Fitting a Minibinder to the Helix and Loops of an HNH Protein

A surface that mixes proline, valine and tyrosine with arginine and lysine poses two chemical problems at once. A binder must cover the nonpolar groups closely enough to exclude water, yet leave the neighboring charges either solvated or paired. Here such a surface was spread over helices and loops of the target, an HNH endonuclease domain-containing protein from Halomonadaceae.

The target sequence was: MEQFWGSKVASLKPIIRVVLNRKEYRDSIQKYLRGDIEWGHRSLSDVKKLTRDILREEQNEICPYCQRIIVVERRNTLEDIEHFLDKSRGYYRRHAFTATNLILSCHSCNMEKGTRDLGDSSIREARYLYPGLGRFRWPHPYYDDIAACVRKEPGPVYIVVDGSGREAEAENMIKDLKLNHLRNIESRHQVLTQRSRKITSILARFITSDRESCKRRLKLLIEVQEEIHKELY

The starting design, a minibinder of 87 residues, was: FSESDFAEVLKAAIEEAERLVESGKPKGVIKKTLKYLIKKYPDFFAGYDPEERPKIIANLVKQLGFFLFEQFGDPFKDLFDKALKLA

Backbone model:
């Protein structure tokens, strides 16, 4: 039986490195890394905004952890730049602008993760991040394929995928983020049910339309409805 | 061969690529690093089937392109762009 080695495919590509290496951001990033400014400093606003924009597109607006659309509300406080290795830990400050340490997460996953240390001793000592550096506590958004390690099932619940090679890490992530806590299952079920009812209402209004633009929109809504029903039933 | 065997080879690749660039020898860094790895880890490469060996080499090249651009910037932009296409 063939074995996976050296052929693992990362779920995200580190394309934000192009932005992070721009000369106009270099001084402010170096000031942060030295400790002269903190993450919220105004000089970092532009690089952070552009990073968020690129990550949003690269992730198709999906949180890599819970695999759900990241909801953006007024003032956009529900969309967080997430450091996989938490930058508030001193030994990870050097990785705060490392491309493979940055994703967008939904606010709930960011808050539930908090300041949790996802690295081991080798990772805490590392100057550079790369695949196989050590044992991450969760499947890694760039070095692994989280969606291949953790599957959504009816409930809606999250299931560890057997055979991924990251079963323990997937279990840790589900548990740490409380993805299968009853209140979260119930909340997700309610949101999906409400969304399904709204789509049904929209489809009912379009049933009498012959416009071509309506046909494409109807097809999209039917596809979304089918995906919602896969999670409910 | 295992994920830990690849990780050991990749760590050595990164260290050699870093050494080459920091010593002022960045030209052909990928080719030089691969040549070094084949000499240092001959059993690792010989252990792959002929169809799989190019894939492992491509993965090493991809990871080196990501590393070199991240660490040393614009001189390695072309390698990074190629690494993205491999991903």

All structures and binding outcomes described here were computed, not measured. The starting binder met the target mainly through helices 1, 4 and 5. Helix 1 lay along the target loop from R127 to G132, helix 5 faced the target stretch from K13 to N21, and helix 4 touched both. Each variant was made from the current lead, initially the starting design, and compared with it.

The first variant carried Q63K in helix 4, where the glutamine had rested against target P131. In the presence of Q63K, predicted binding appeared diminished, and the starting design was retained. The variant could not be placed reliably on the target. Lysine adds a positive charge that is costly to shield from water, and a proline ring offers no compensation, which may explain the loss.

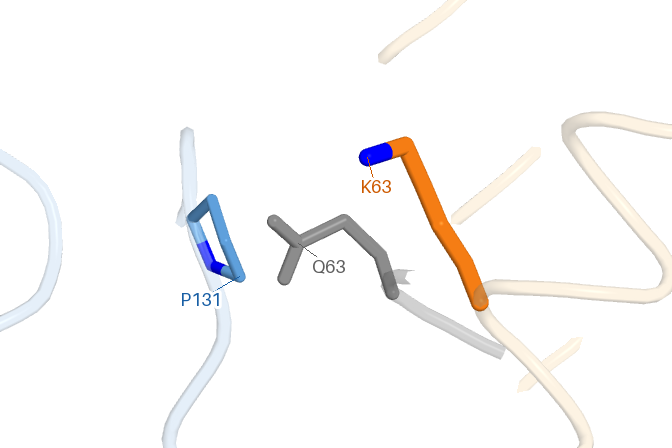
Q63K is shown beside target P131, with the old side chain gray, the new one orange and the target blue. Throughout, dashed lines are the polar contacts of just the one model drawn; the text counts only contacts that most of the models share.

The next variant was F1L+F80W. Binder F1 had made no steady contact, whereas F80, in helix 5, had lain against target P14, R17 and V18. Next to the current lead, this variant was predicted to bind worse, and it was set aside. No dependable binding geometry emerged. The larger indole may have fitted poorly in the space occupied by phenylalanine, although an effect of F1L could not be excluded.

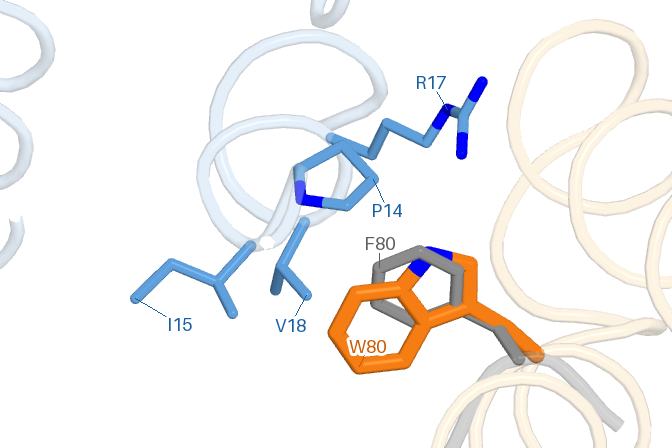
F80W is shown with target P14, I15, R17 and V18.

K11P+F69L altered both sides of the interface. Binder K11, in helix 1, had leaned on target Y130. Binder F69, in helix 4, had covered target R17, V18 and N21, with a backbone hydrogen bond to N21. Given K11P+F69L, binding was expected to be diminished, and neither substitution was kept. The variant's placement was uncertain. Proline lacks the amide hydrogen that sustains a helix, and leucine lacks a broad aromatic face, so either could have been responsible.

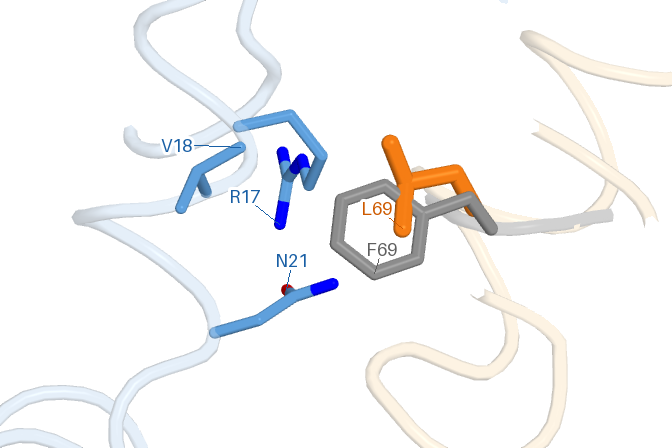
F69L, overlaid on the earlier design's pose, is shown with target R17, V18 and N21.

F6Y+E18K changed two residues of helix 1. Binder F6 had touched target G6, while binder E18 had formed a salt bridge with target R127 and had both touched and hydrogen-bonded to target Y128. The F6Y+E18K variant was dropped, being predicted to bind worse. Its contacts could not be assigned. Reversing the charge beside an arginine was a plausible cause, but the added hydroxyl at position 6 was not examined separately.

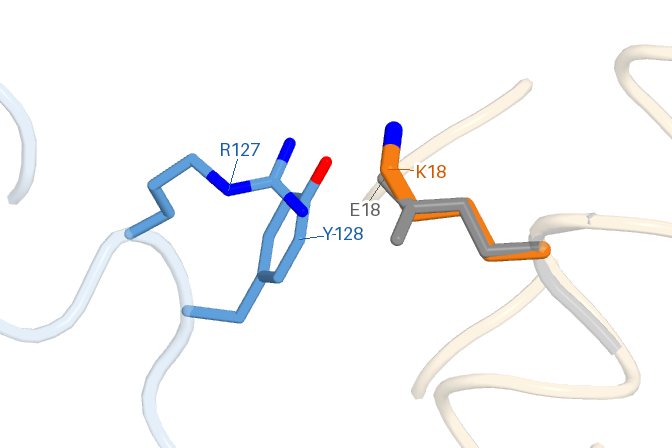
E18K, overlaid on the earlier design's pose, is shown with target R127 and Y128.

F66Y added a hydroxyl to a helix 4 ring that had sat against target P14. With F66Y made, the binder was predicted to bind far better, and this variant became the current lead. The tyrosine still lay on P14, while the contacts around target Y128 were rearranged. Binder I14 and E70 now touched Y128 and binder F67 gained a backbone hydrogen bond to it, whereas binder E18 and Q71 lost their contacts with it. Tyrosine preserves the aromatic face while making its tip more polar, which may have favored a slightly different seating. No hydrogen bond from the new hydroxyl to the target was seen, however, and the contacts did not readily explain so large a gain.

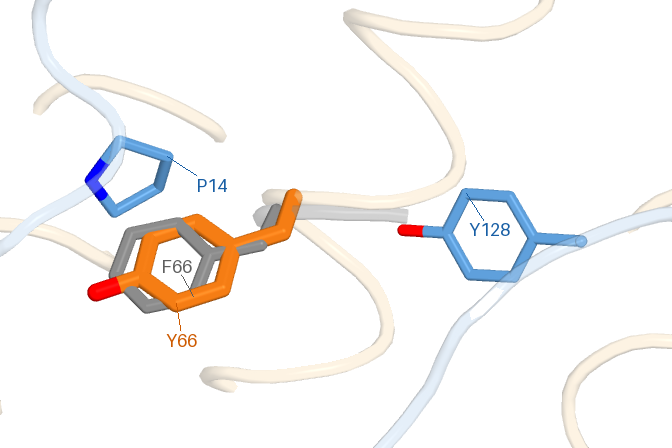
F66Y is shown with target P14 and Y128.

On this background, K77R+F80R placed two arginines in helix 5. Binder K77 had touched target V18, alongside the contacts of binder F80 with target P14, R17 and V18. In this variant, the modelled association was far weaker than in the current lead, and the pair was rejected. No credible complex was obtained. The substitution at position 80 was the likelier cause, since it exchanged a nonpolar ring for a positive charge near target R17, whereas K77R conserved charge.

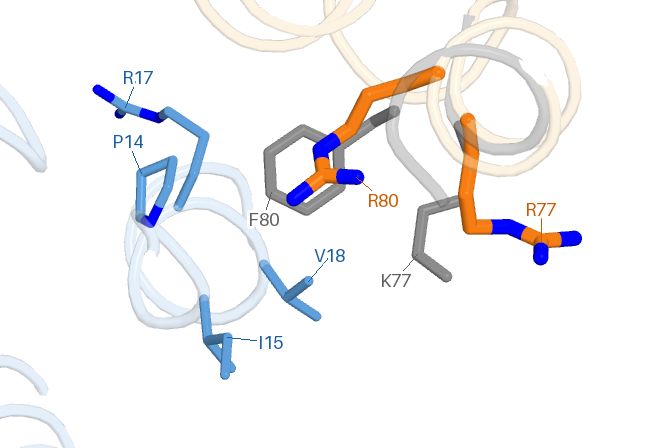
K77R+F80R, overlaid on the earlier design's pose, is shown with target P14, I15, R17 and V18.

E3F+F69K replaced a helix 1 glutamate that had paired with target R166, together with the ring that had covered target R17, V18 and N21. In the presence of E3F+F69K, predicted binding appeared greatly diminished, and the current lead stood. The new side chains could not be located with confidence. A lysine at position 69 would offer V18 less nonpolar cover and might repel R17, though its effect could not be separated from that of E3F.

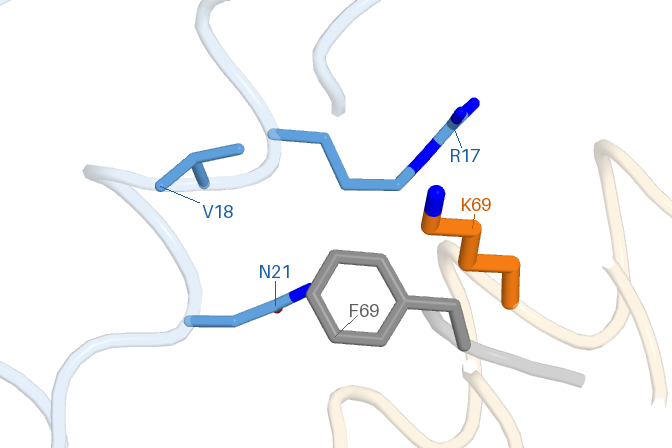
F69K is shown with target R17, V18 and N21.

E18I+F69I put isoleucine in place of both the glutamate paired with target R127 and the ring over target R17, V18 and N21. Next to the current lead, this variant was computed to bind far worse, and it was discarded. It had no well-defined position on the target. Hydrophobicity alone was apparently insufficient for at least one of these sites, perhaps because isoleucine can neither form a salt bridge nor match the reach of a flat ring.

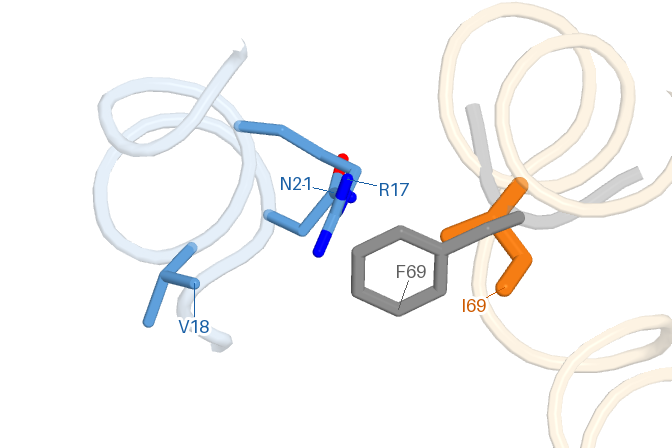
F69I is shown with target R17, V18 and N21.

F80Y added a hydroxyl to the helix 5 ring that had contacted target P14, R17 and V18. Given F80Y, binding was expected to be greatly diminished, so phenylalanine was retained. The tyrosine still lay against R17 and V18, but its packing with P14 gave way to a hydrogen bond with that residue's backbone. At target Y128, the contacts gained with F66Y disappeared, while the hydrogen bond from binder E18 and the contact from binder Q71 returned. The new bond to P14 may not have repaid the cost of removing water from the hydroxyl and disturbing the packing. The same chemical change thus had opposite predicted effects at positions 66 and 80.

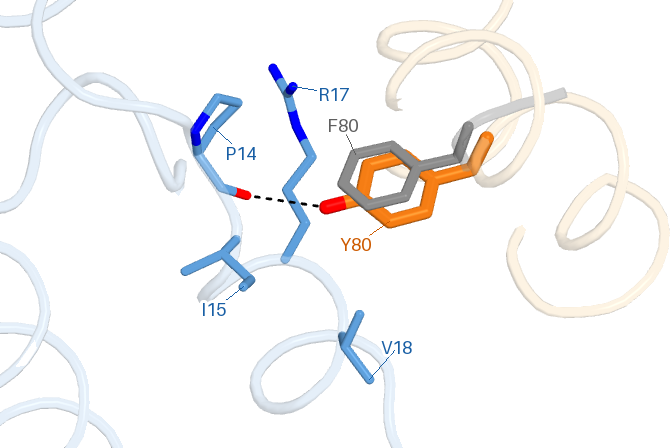
F80Y is shown with target P14, I15, R17 and V18.

E18D+F67D shortened the acid that had reached target R127 and replaced binder F67, which had lain against target Y128 and made a backbone hydrogen bond to it. The E18D+F67D variant was dropped, with far worse predicted binding. Its orientation on the target was unresolved. Aspartate at position 67 would put a small charged group where a ring had met a ring, and at position 18 it might fall short of the arginine. Either could have contributed.

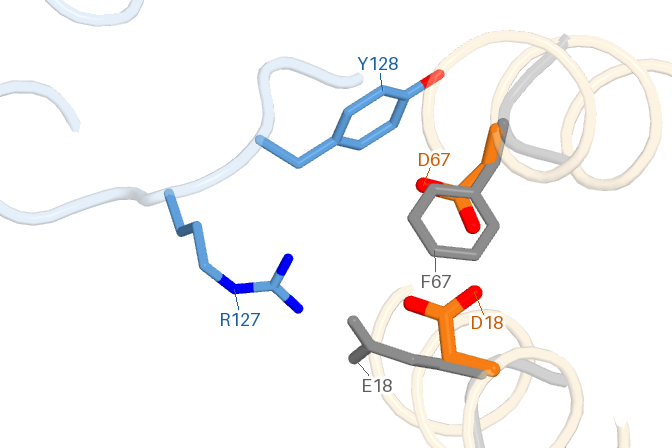
E18D+F67D, overlaid on the earlier design's pose, is shown with target R127 and Y128.

A7G+F69Y removed a helix 1 methyl group that had touched target G132 and added a hydroxyl to the ring over target R17, V18 and N21. With both substitutions made, the binder was predicted to bind better, and they joined F66Y in the current lead. Binder G7 only grazed target Y130, P131 and G132, while binder Y69 kept all the contacts of the phenylalanine. Around target Y128, binder E18 and Q71 regained their original contacts, I14 and E70 lost theirs, and F67 lost its backbone hydrogen bond. Since a similar shift had accompanied F80Y, the arrangement at Y128 seemed a poor guide to outcome. Glycine may have eased the fit against the loop, or tyrosine may have suited the polar surroundings of R17 and N21, but neither could be credited alone.

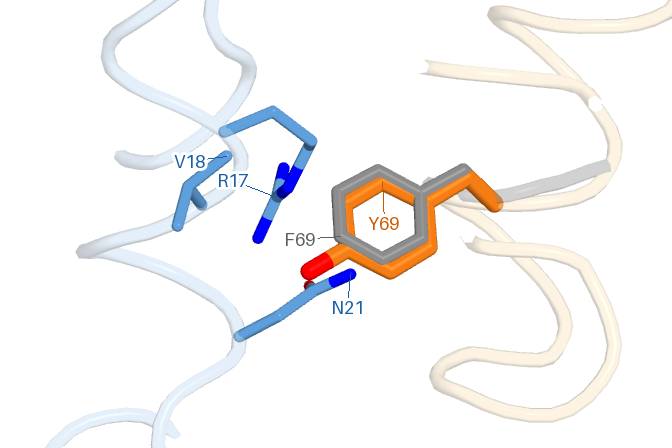
F69Y is shown with target R17, V18 and N21.

E3R+Y66I reversed the charge that had paired with target R166 and exchanged the ring on target P14 for a branched side chain. In this variant, the modelled association was far weaker than in the current lead, and it was not pursued. No trustworthy interface was found. Repulsion between the arginines and loss of aromatic contact with the proline were both reasonable explanations.

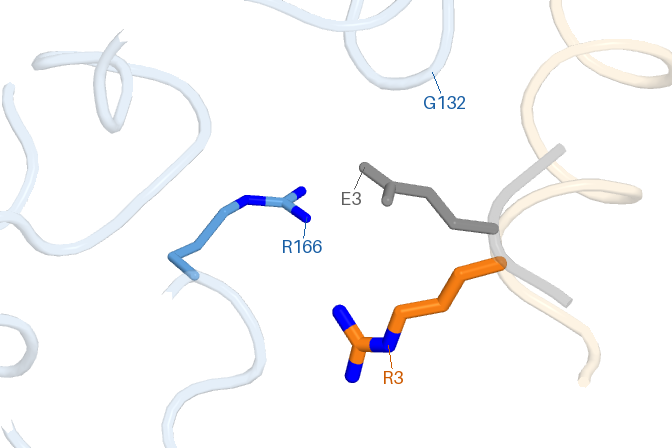
E3R, overlaid on the earlier design's pose, is shown with target G132 and R166.

Y66V changed only the residue resting on target P14. In the presence of Y66V, predicted binding appeared greatly diminished, and tyrosine stayed. Although the complex could not be modelled reliably, valine was probably too short to cover the proline as a ring did. The result also suggested that Y66I could have accounted for much of the preceding loss.

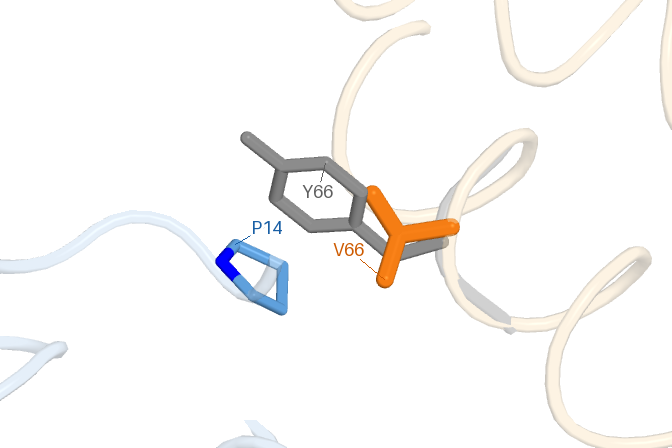
Y66V, overlaid on the earlier design's pose, is shown with target P14.

E3P+Q63W replaced the glutamate paired with target R166 and the glutamine against target P131. Next to the current lead, this variant was predicted to bind better, and both substitutions were carried forward. Binder W63 kept the contact with P131 and extended to target T100 and Y143, and binder E70 gained a hydrogen bond to the backbone of target A99. Binder P3 merely brushed target G132 and R166, so the salt bridge was dispensable in this setting. The broad, uncharged indole plausibly covered surface that glutamine had left open, without the penalty suspected for lysine. Proline is often tolerated at the start of a helix, however, and may also have contributed.

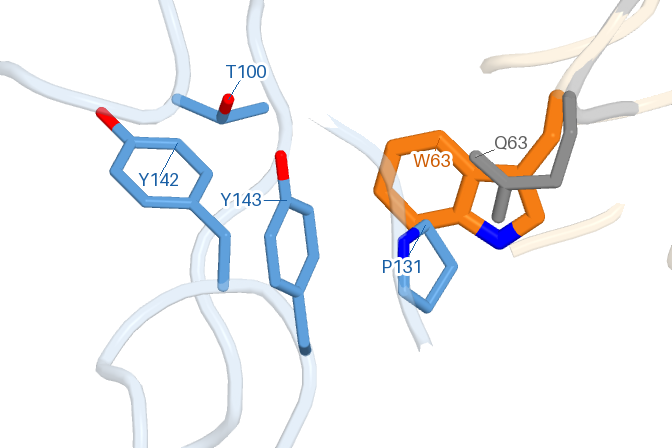
Q63W is shown with target T100, P131, Y142 and Y143.

F80I placed a branched aliphatic side chain where phenylalanine had met target P14, R17 and V18. Given F80I, binding was expected to be greatly diminished, and the current lead was unchanged. The variant's contacts remained uncertain. Because isoleucine is also nonpolar, the loss suggested that this position depended on the length and flat shape of the phenyl ring.

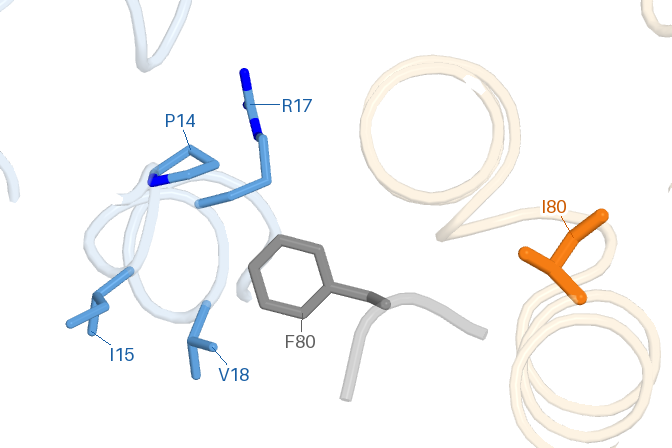
F80I, overlaid on the earlier design's pose, is shown with target P14, I15, R17 and V18.

The best design overall therefore carried E3P+A7G+Q63W+F66Y+F69Y. Its interface was modelled with confidence, and it was predicted to bind far better than the starting design.

Its sequence was: FSPSDFGEVLKAAIEEAERLVESGKPKGVIKKTLKYLIKKYPDFFAGYDPEERPKIIANLVKWLGYFLYEQFGDPFKDLFDKALKLA

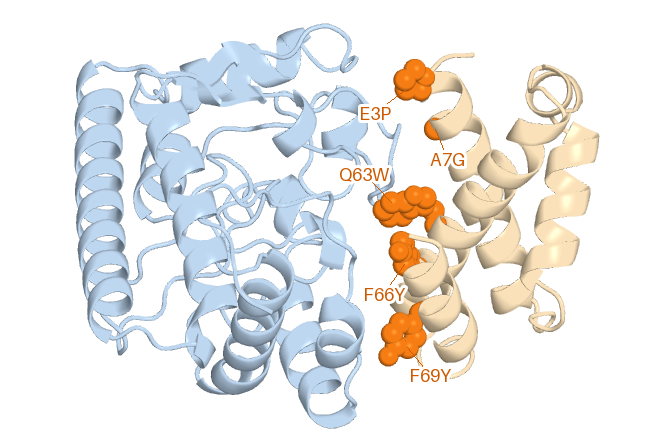
The whole final complex is shown with the target pale blue, the binder pale orange and the side chains that differ from the start as orange spheres.

Taken together, the predictions favored aromatic side chains matched individually to their sites. Single substitutions gave the clearest evidence, supporting tyrosine at binder position 66, on target P14, and phenylalanine at position 80, on target P14, R17 and V18. Tyrosine at position 69, over target R17, V18 and N21, and tryptophan at position 63, against target T100, P131 and Y143, were also favored, though only in company with A7G and E3P, respectively. Around these rings the favored design kept two acids, E18 and E70, paired with target R127 and R17. Binder L10, K11 and I14 covered target Y130, binder F67 and Q71 met target Y128, and binder L84 and A87 met target K13, although none of these supporting residues was varied alone.

The predictions disfavored lysine at binder position 63, loss of the ring at position 66, and even the conservative tyrosine or isoleucine at position 80. With less certainty, because the substitutions came in pairs, they also argued against tryptophan or arginine at position 80, nonaromatic residues at positions 67 and 69, proline at position 11, and replacement of E18. The binder they favored laid closely fitting rings on the target's prolines and nearby nonpolar surface, kept glutamates opposite target R17 and R127, and brought no additional positive charge to the interface.